Single-residue changes in a minibinder against NuoE

The target is NuoE, a subunit of NADH-quinone oxidoreductase, from Candidatus Legionella polyplacis. The binding site comprises its N-terminal segment and an adjoining, mostly helical surface.

Target sequence: MIKTLNQLVDSNKLKEIDDWILKYPVYGKKSSVTRILMILQEIYGYLNNELIVAVADYLGISYISVYEVAKFYSMFFLSHVGKYVINICTGLPCCLLKADDIVEYIKNKLGISLNETTKDGKFTLKEVSCLAFCINAPIIKINKNLYKNITFDEVDFILKKYL

Starting minibinder, 88 residues: GMSPELRRLMRAAMEIGGRAMIAAKRKINKLEKKGTKKAKKRAKELNEEAEEISEMLDEIEEAAAEGDEKEVRRLKRKLQRMLAELRA

The two are predicted to dock like this:
């Protein structure tokens, strides 16, 4: 059932959202979009079209304006993701340090492609263009944990922590 | 990767879909306030239509990413009809 924003979050969260909106002038409604999307993603795990529509309707802005924010920032998930999201940097500096080999190793180890989730629902593999530590490539980030200068053996060790 | 013209077409199609979902939500809210059996049945049909619109939004993005301008135009036209019916 399609719901309004006030039906999708509790009253405390709605107050937090309203307080954030009040910090900005009318032309700052788009700055509130990222904050509201983060709140919804924390609650629901990912951002489907109902959630995006609810934000747009609540703020009185176009659907496409909210959608493009959700699409632009890599921290937002527009489809269901696993319990652990593995982000691997494949930007040019990381590719020069064999990030592609690490990507292929992880794909083979987990039995999935990029943007796929393992059958047990534990892992989703994603590419990102920069994790801000490219000199320490290869780099992966699993949720909030960052791993630098990784090798195939370290991939195995790291993944065991989550299996 | 996507041409500027295809990107503009995709954006227009997706905006129409978003407006259609909002229109469906508003009609559902009115029907739920009535609370009759007939209104509840119509609201259920509109929820199913909103789910279809959501699927079409995903299809538009996928078709645009594949460069399939004809499919994006087809989906846009279907959403235009759905929006017009929802606003009627």

On the target, the site includes Met1 to Thr4, a helical stretch bearing Asn49, Val53 and Asp57, and a loop residue, Ser62, that leads into a helix bearing Tyr63, Ile64, Tyr67, Glu68 and Lys71. The binder meets it with its first two helices. Each step applies one change to the best design so far, called the reference. All structures and binding effects are computed rather than measured.

With D58E in place, predicted binding is weaker than for the reference, here the starting design. Asp58, on the binder's second helix, forms a hydrogen bond with target Asn49, whereas glutamate only grazes that residue. The charge is unchanged, so the extra methylene probably carries the carboxylate out of bonding position.

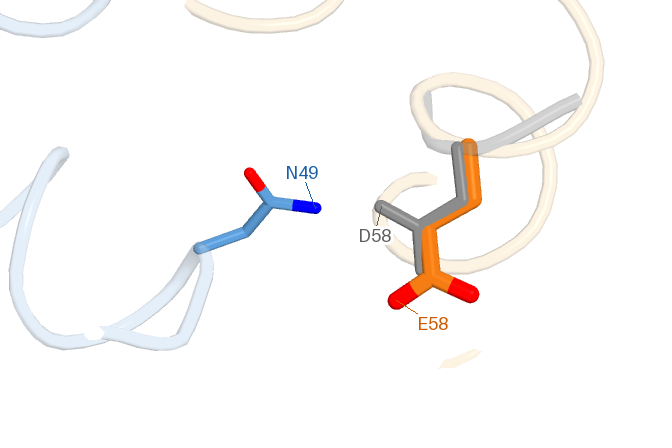
D58E beside target Asn49, with the old side chain in gray, the new one in orange and the target in blue. Only one of the repeated predictions is pictured each time, with dashes for its possible hydrogen bonds; the text goes by what most predictions agree on, which may be fewer bonds.

If L57F is applied to the binder, binding is expected to fall sharply. Leu57, on the second helix, rests against target Asn49 and Tyr63. The phenylalanine variant cannot be placed reliably on the target, which suggests that a rigid ring is too bulky for this space.

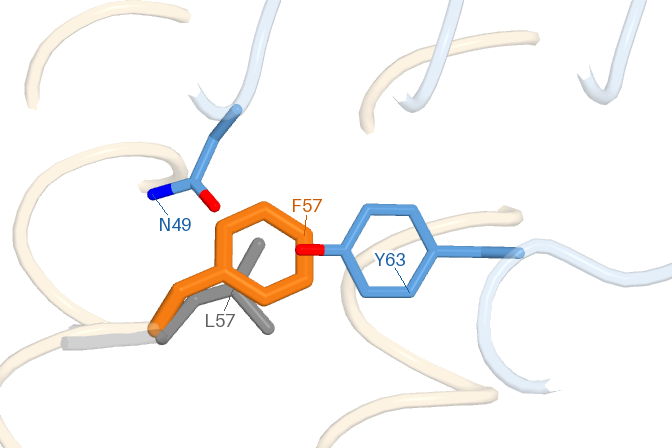
L57F with target Asn49 and Tyr63.

The E61W variant's affinity is estimated to be far lower than that of the reference. Glu61, on the second helix, makes a hydrogen bond to target Tyr67 and a salt bridge to target Lys71. Tryptophan lies against both but supplies neither polar interaction. Binder Glu15 also loses its contacts with target Ser62, Tyr63 and Ile64, so the large ring may shift the binder.

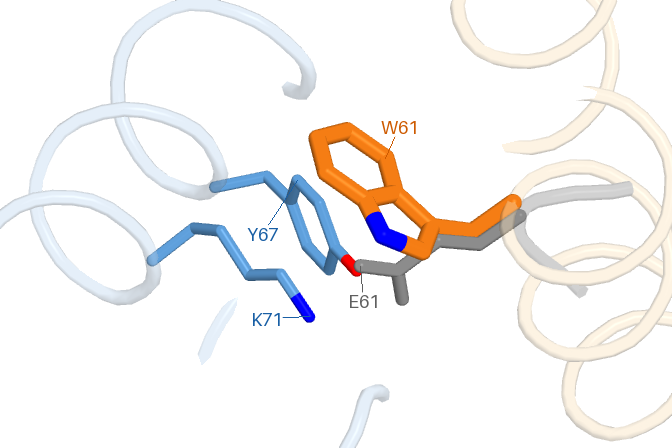
E61W with target Tyr67 and Lys71.

Judged against the reference, L57S confers greatly diminished binding in the prediction. No dependable arrangement of the complex emerges. Serine is small and polar, and probably leaves unfilled the space that leucine occupies against target Asn49 and Tyr63.

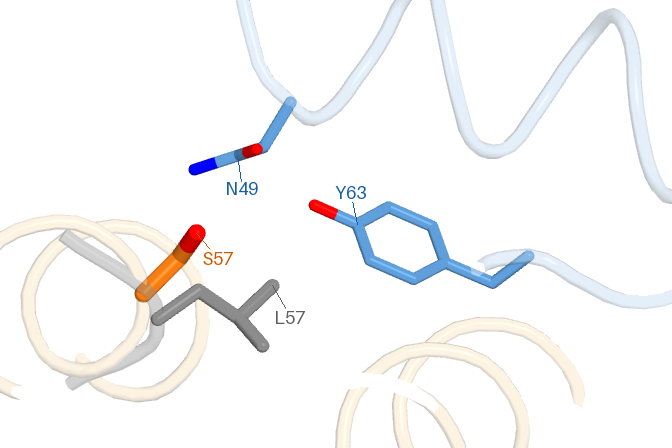
L57S laid onto the earlier design's pose, with target Asn49 and Tyr63.

Relative to the reference, L57I makes the modelled interaction stronger. Isoleucine meets the same target residues as leucine, Asn49 and Tyr63, so the contacts alone do not explain the gain. Its different branching may fit more closely at the same size. L57I is carried forward into the reference.

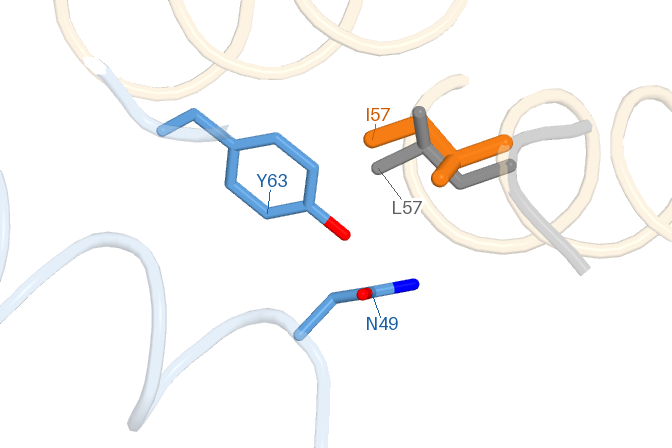
L57I with target Asn49 and Tyr63.

With M14L in place, computed binding is weaker than for the new reference. Met14, on the binder's first helix, spans target Tyr63, Ile64 and Tyr67. Leucine keeps the latter two but loses Tyr63, suggesting that methionine's length and flexibility are needed to cover this hydrophobic patch.

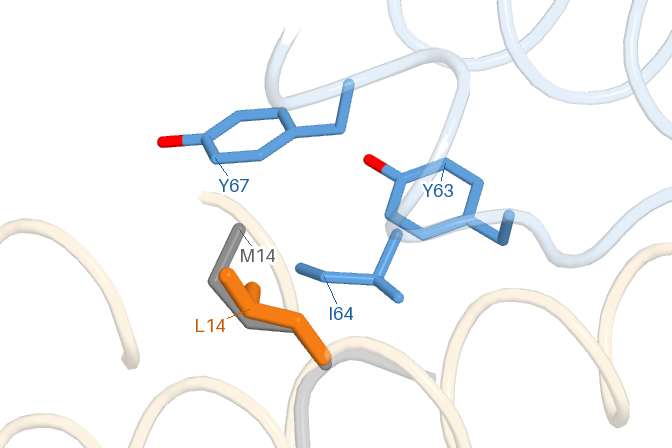
M14L with target Tyr63, Ile64 and Tyr67.

If G18F is applied, binding is predicted to drop steeply. Gly18, on the first helix, only brushes target Val53 and Tyr63, and the variant has no well-defined binding mode. The helix probably passes too close to the target here to accommodate a ring, so sparse contact need not mean spare room.

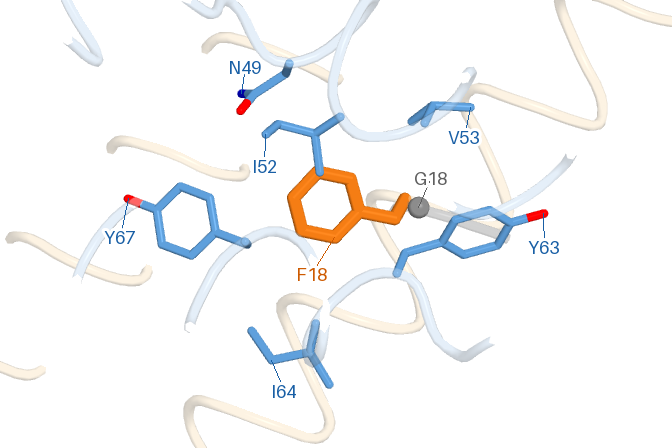
G18F among target residues including Val53, Tyr63 and Tyr67.

The N29S variant's affinity is estimated to be close to that of the reference. Asn29, on the first helix, makes only glancing contact with target Thr4 and Gln7, and serine makes none consistently. These peripheral contacts appear to contribute little, and the reference keeps asparagine.

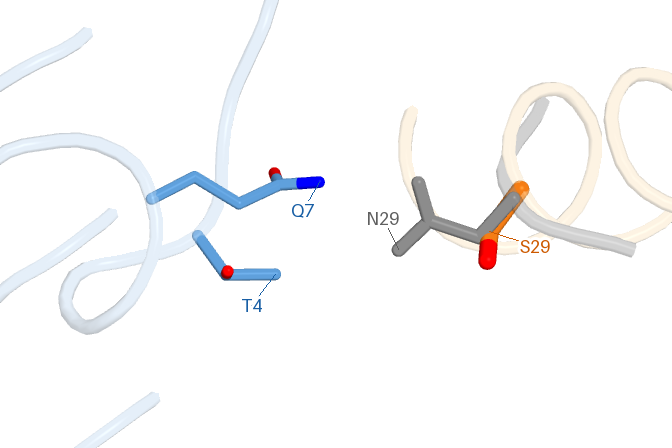
N29S with target Thr4 and Gln7.

Judged against the reference, E61D confers essentially no change in predicted binding. Although shorter, aspartate preserves the hydrogen bond to target Tyr67 and the salt bridge to target Lys71. Together with E61W, this suggests that the carboxylate matters more than its exact reach. The change is not retained.

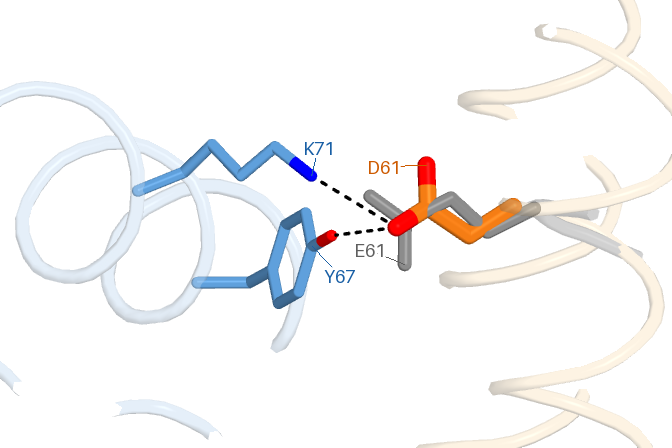
E61D with target Tyr67 and Lys71.

Relative to the reference, E15F makes the computed interaction much weaker. Glu15, on the first helix, sits against target Ser62 and hydrogen-bonds to the backbone of target Tyr63 and Ile64. These residues begin a helix, where exposed amide groups suit a carboxylate. Phenylalanine cannot make such bonds, which may be why the variant's placement is uncertain.

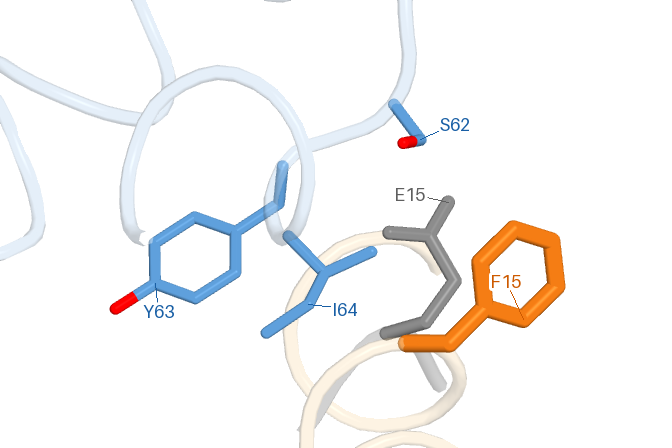
E15F with target Ser62, Tyr63 and Ile64.

With R7I in place, predicted binding is about the same as for the reference. Arg7, on the first helix, forms a salt bridge with target Glu68, while isoleucine has no persistent partner. The bridge may be dispensable because binder Arg11 also pairs with Glu68. The reference is unchanged.

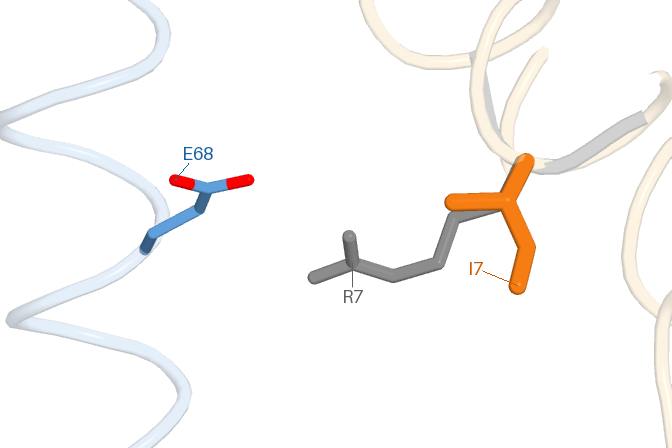
R7I with target Glu68.

If N47L is applied, binding is expected to go down. Asn47, on the second helix, lies against target Met1 and hydrogen-bonds to the backbone of target Ile2. Leucine is similar in size and keeps the Met1 contact, leaving the missing hydrogen bond as the likely cause.

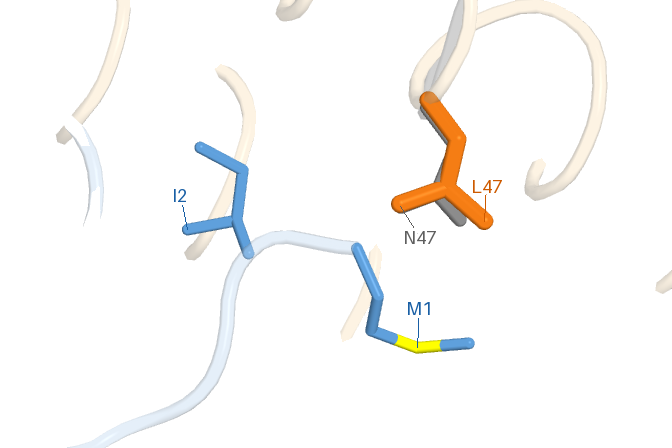
N47L with target Met1 and Ile2.

The I57T variant's affinity is estimated to be lower than that of the reference. Threonine still meets target Tyr63 but loses Asn49. Nearby packing also rearranges: binder Met14 leaves target Tyr63, and binder Met21 exchanges target Ile2 for Tyr63. Threonine branches like isoleucine but is smaller and polar, so branching alone seems insufficient.

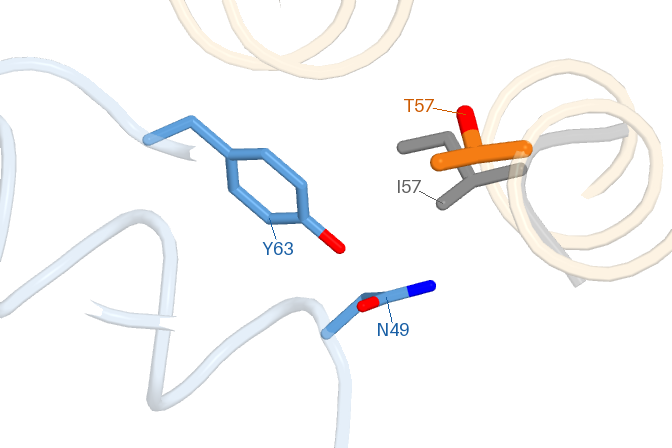
I57T with target Asn49 and Tyr63.

Judged against the reference, R7A confers no appreciable change in modelled binding. Alanine, like isoleucine, gives up the salt bridge to target Glu68 and puts no stable contact in its place. This supports a minor role for binder Arg7, which nonetheless stays in the reference.

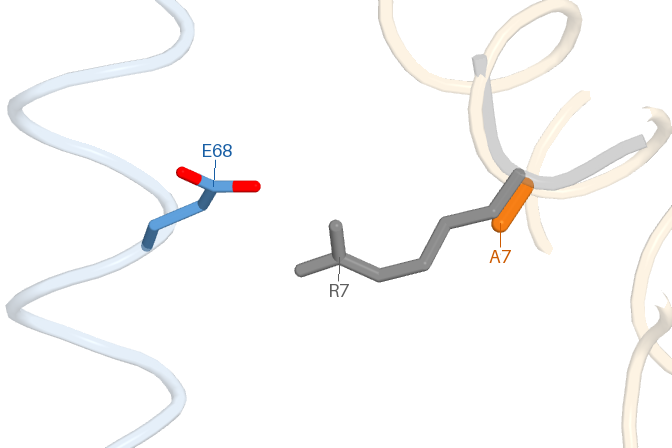
R7A with target Glu68.

Relative to the reference, K25L makes the predicted interaction stronger. Lys25, on the first helix, lies against target Ile2 and Thr4 and forms a salt bridge with target Asp57. Leucine forfeits the bridge but packs against all three and target Lys3. Binder Met21 and Ile28 gain contacts with target Glu50 and Met1, respectively, while binder Ile22 loses target Val53. Broader packing along the target's N-terminus probably outweighs the lost charge pair, particularly as binder Arg26 still pairs with target Asp57. K25L joins L57I in the reference.

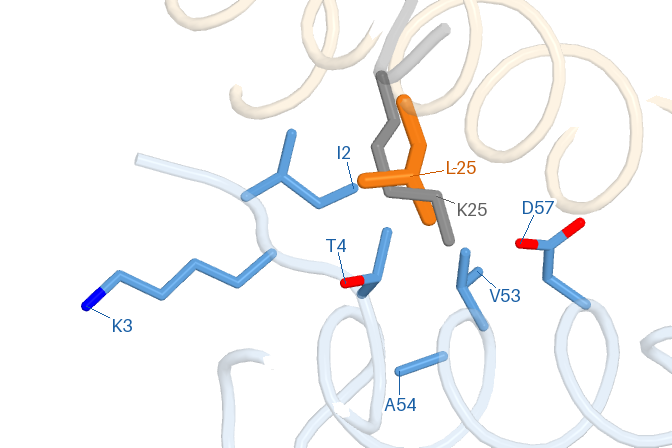
K25L among target residues including Ile2, Lys3, Thr4 and Asp57.

With R11N in place, computed binding is about the same as for this reference. Arg11, on the first helix, contacts target Ile64 and Glu68, forming a salt bridge with the latter. Asparagine keeps only Ile64, while binder Glu15 gains packing against target Tyr63. Again, an individual bridge to target Glu68 appears expendable. The change is not carried forward.

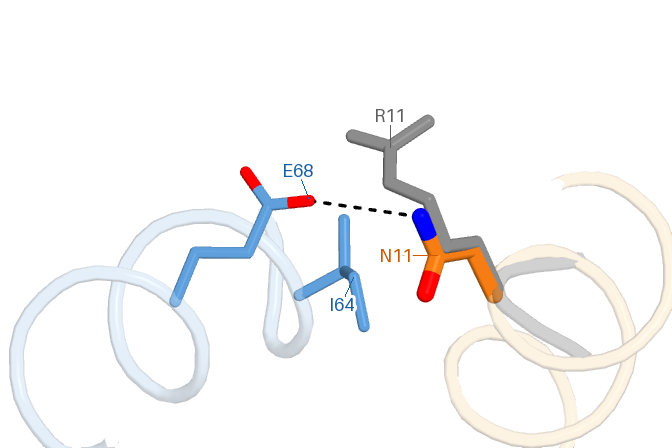
R11N with target Ile64 and Glu68.

If S54N is applied, binding is predicted to fall greatly. Ser54, on the second helix, hydrogen-bonds to target Asn49 through both backbone and side chain, and asparagine keeps only a side-chain bond. Binder Arg11 also loses its packing against target Ile64 and Glu68, as does binder Met14 against target Tyr63. The larger residue may wedge the surfaces apart.

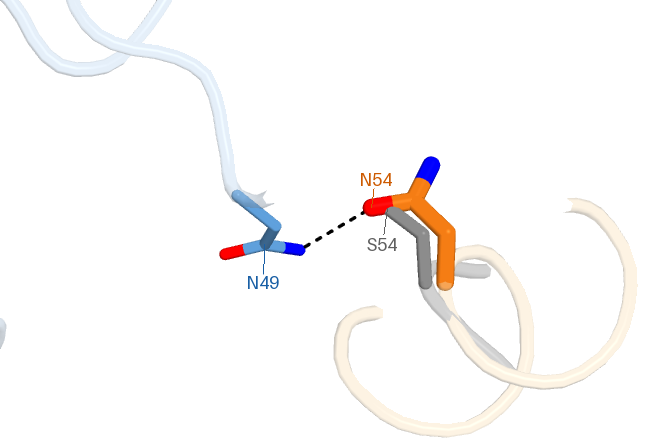
S54N with target Asn49.

The best design overall carries L57I and K25L and is predicted to bind far better than the starting design, with a confidently modelled interface.

Final sequence: GMSPELRRLMRAAMEIGGRAMIAALRKINKLEKKGTKKAKKRAKELNEEAEEISEMIDEIEEAAAEGDEKEVRRLKRKLQRMLAELRA

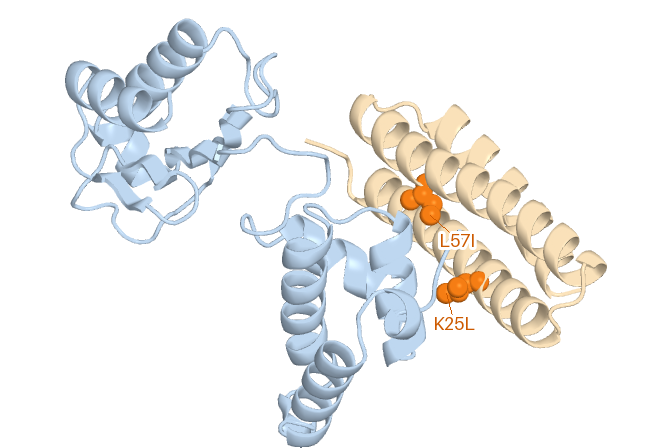
The final complex, with the target in pale blue, the binder in pale orange and the side chains from L57I and K25L as orange spheres.

Against this target, the predictions favor closely fitted nonpolar side chains together with specific hydrogen bonds. On the binder, position 57 does best with isoleucine against target Asn49 and Tyr63, position 25 with leucine along the target's N-terminal segment, and position 14 with methionine across target Tyr63, Ile64 and Tyr67. The favored polar residues of the binder are Glu15 and Asn47 for the target backbone, Ser54 and Asp58 for target Asn49, and either acidic residue at position 61 for target Tyr67 and Lys71.

Binder positions 7, 11 and 29 each tolerate the changes tried, although the two bridges to target Glu68 are never removed together. The predictions disfavor aromatic rings at binder positions 15, 18, 57 and 61, small polar residues at 57, leucine at 14 or 47, and lengthening the side chains at 54 or 58 that bond to target Asn49.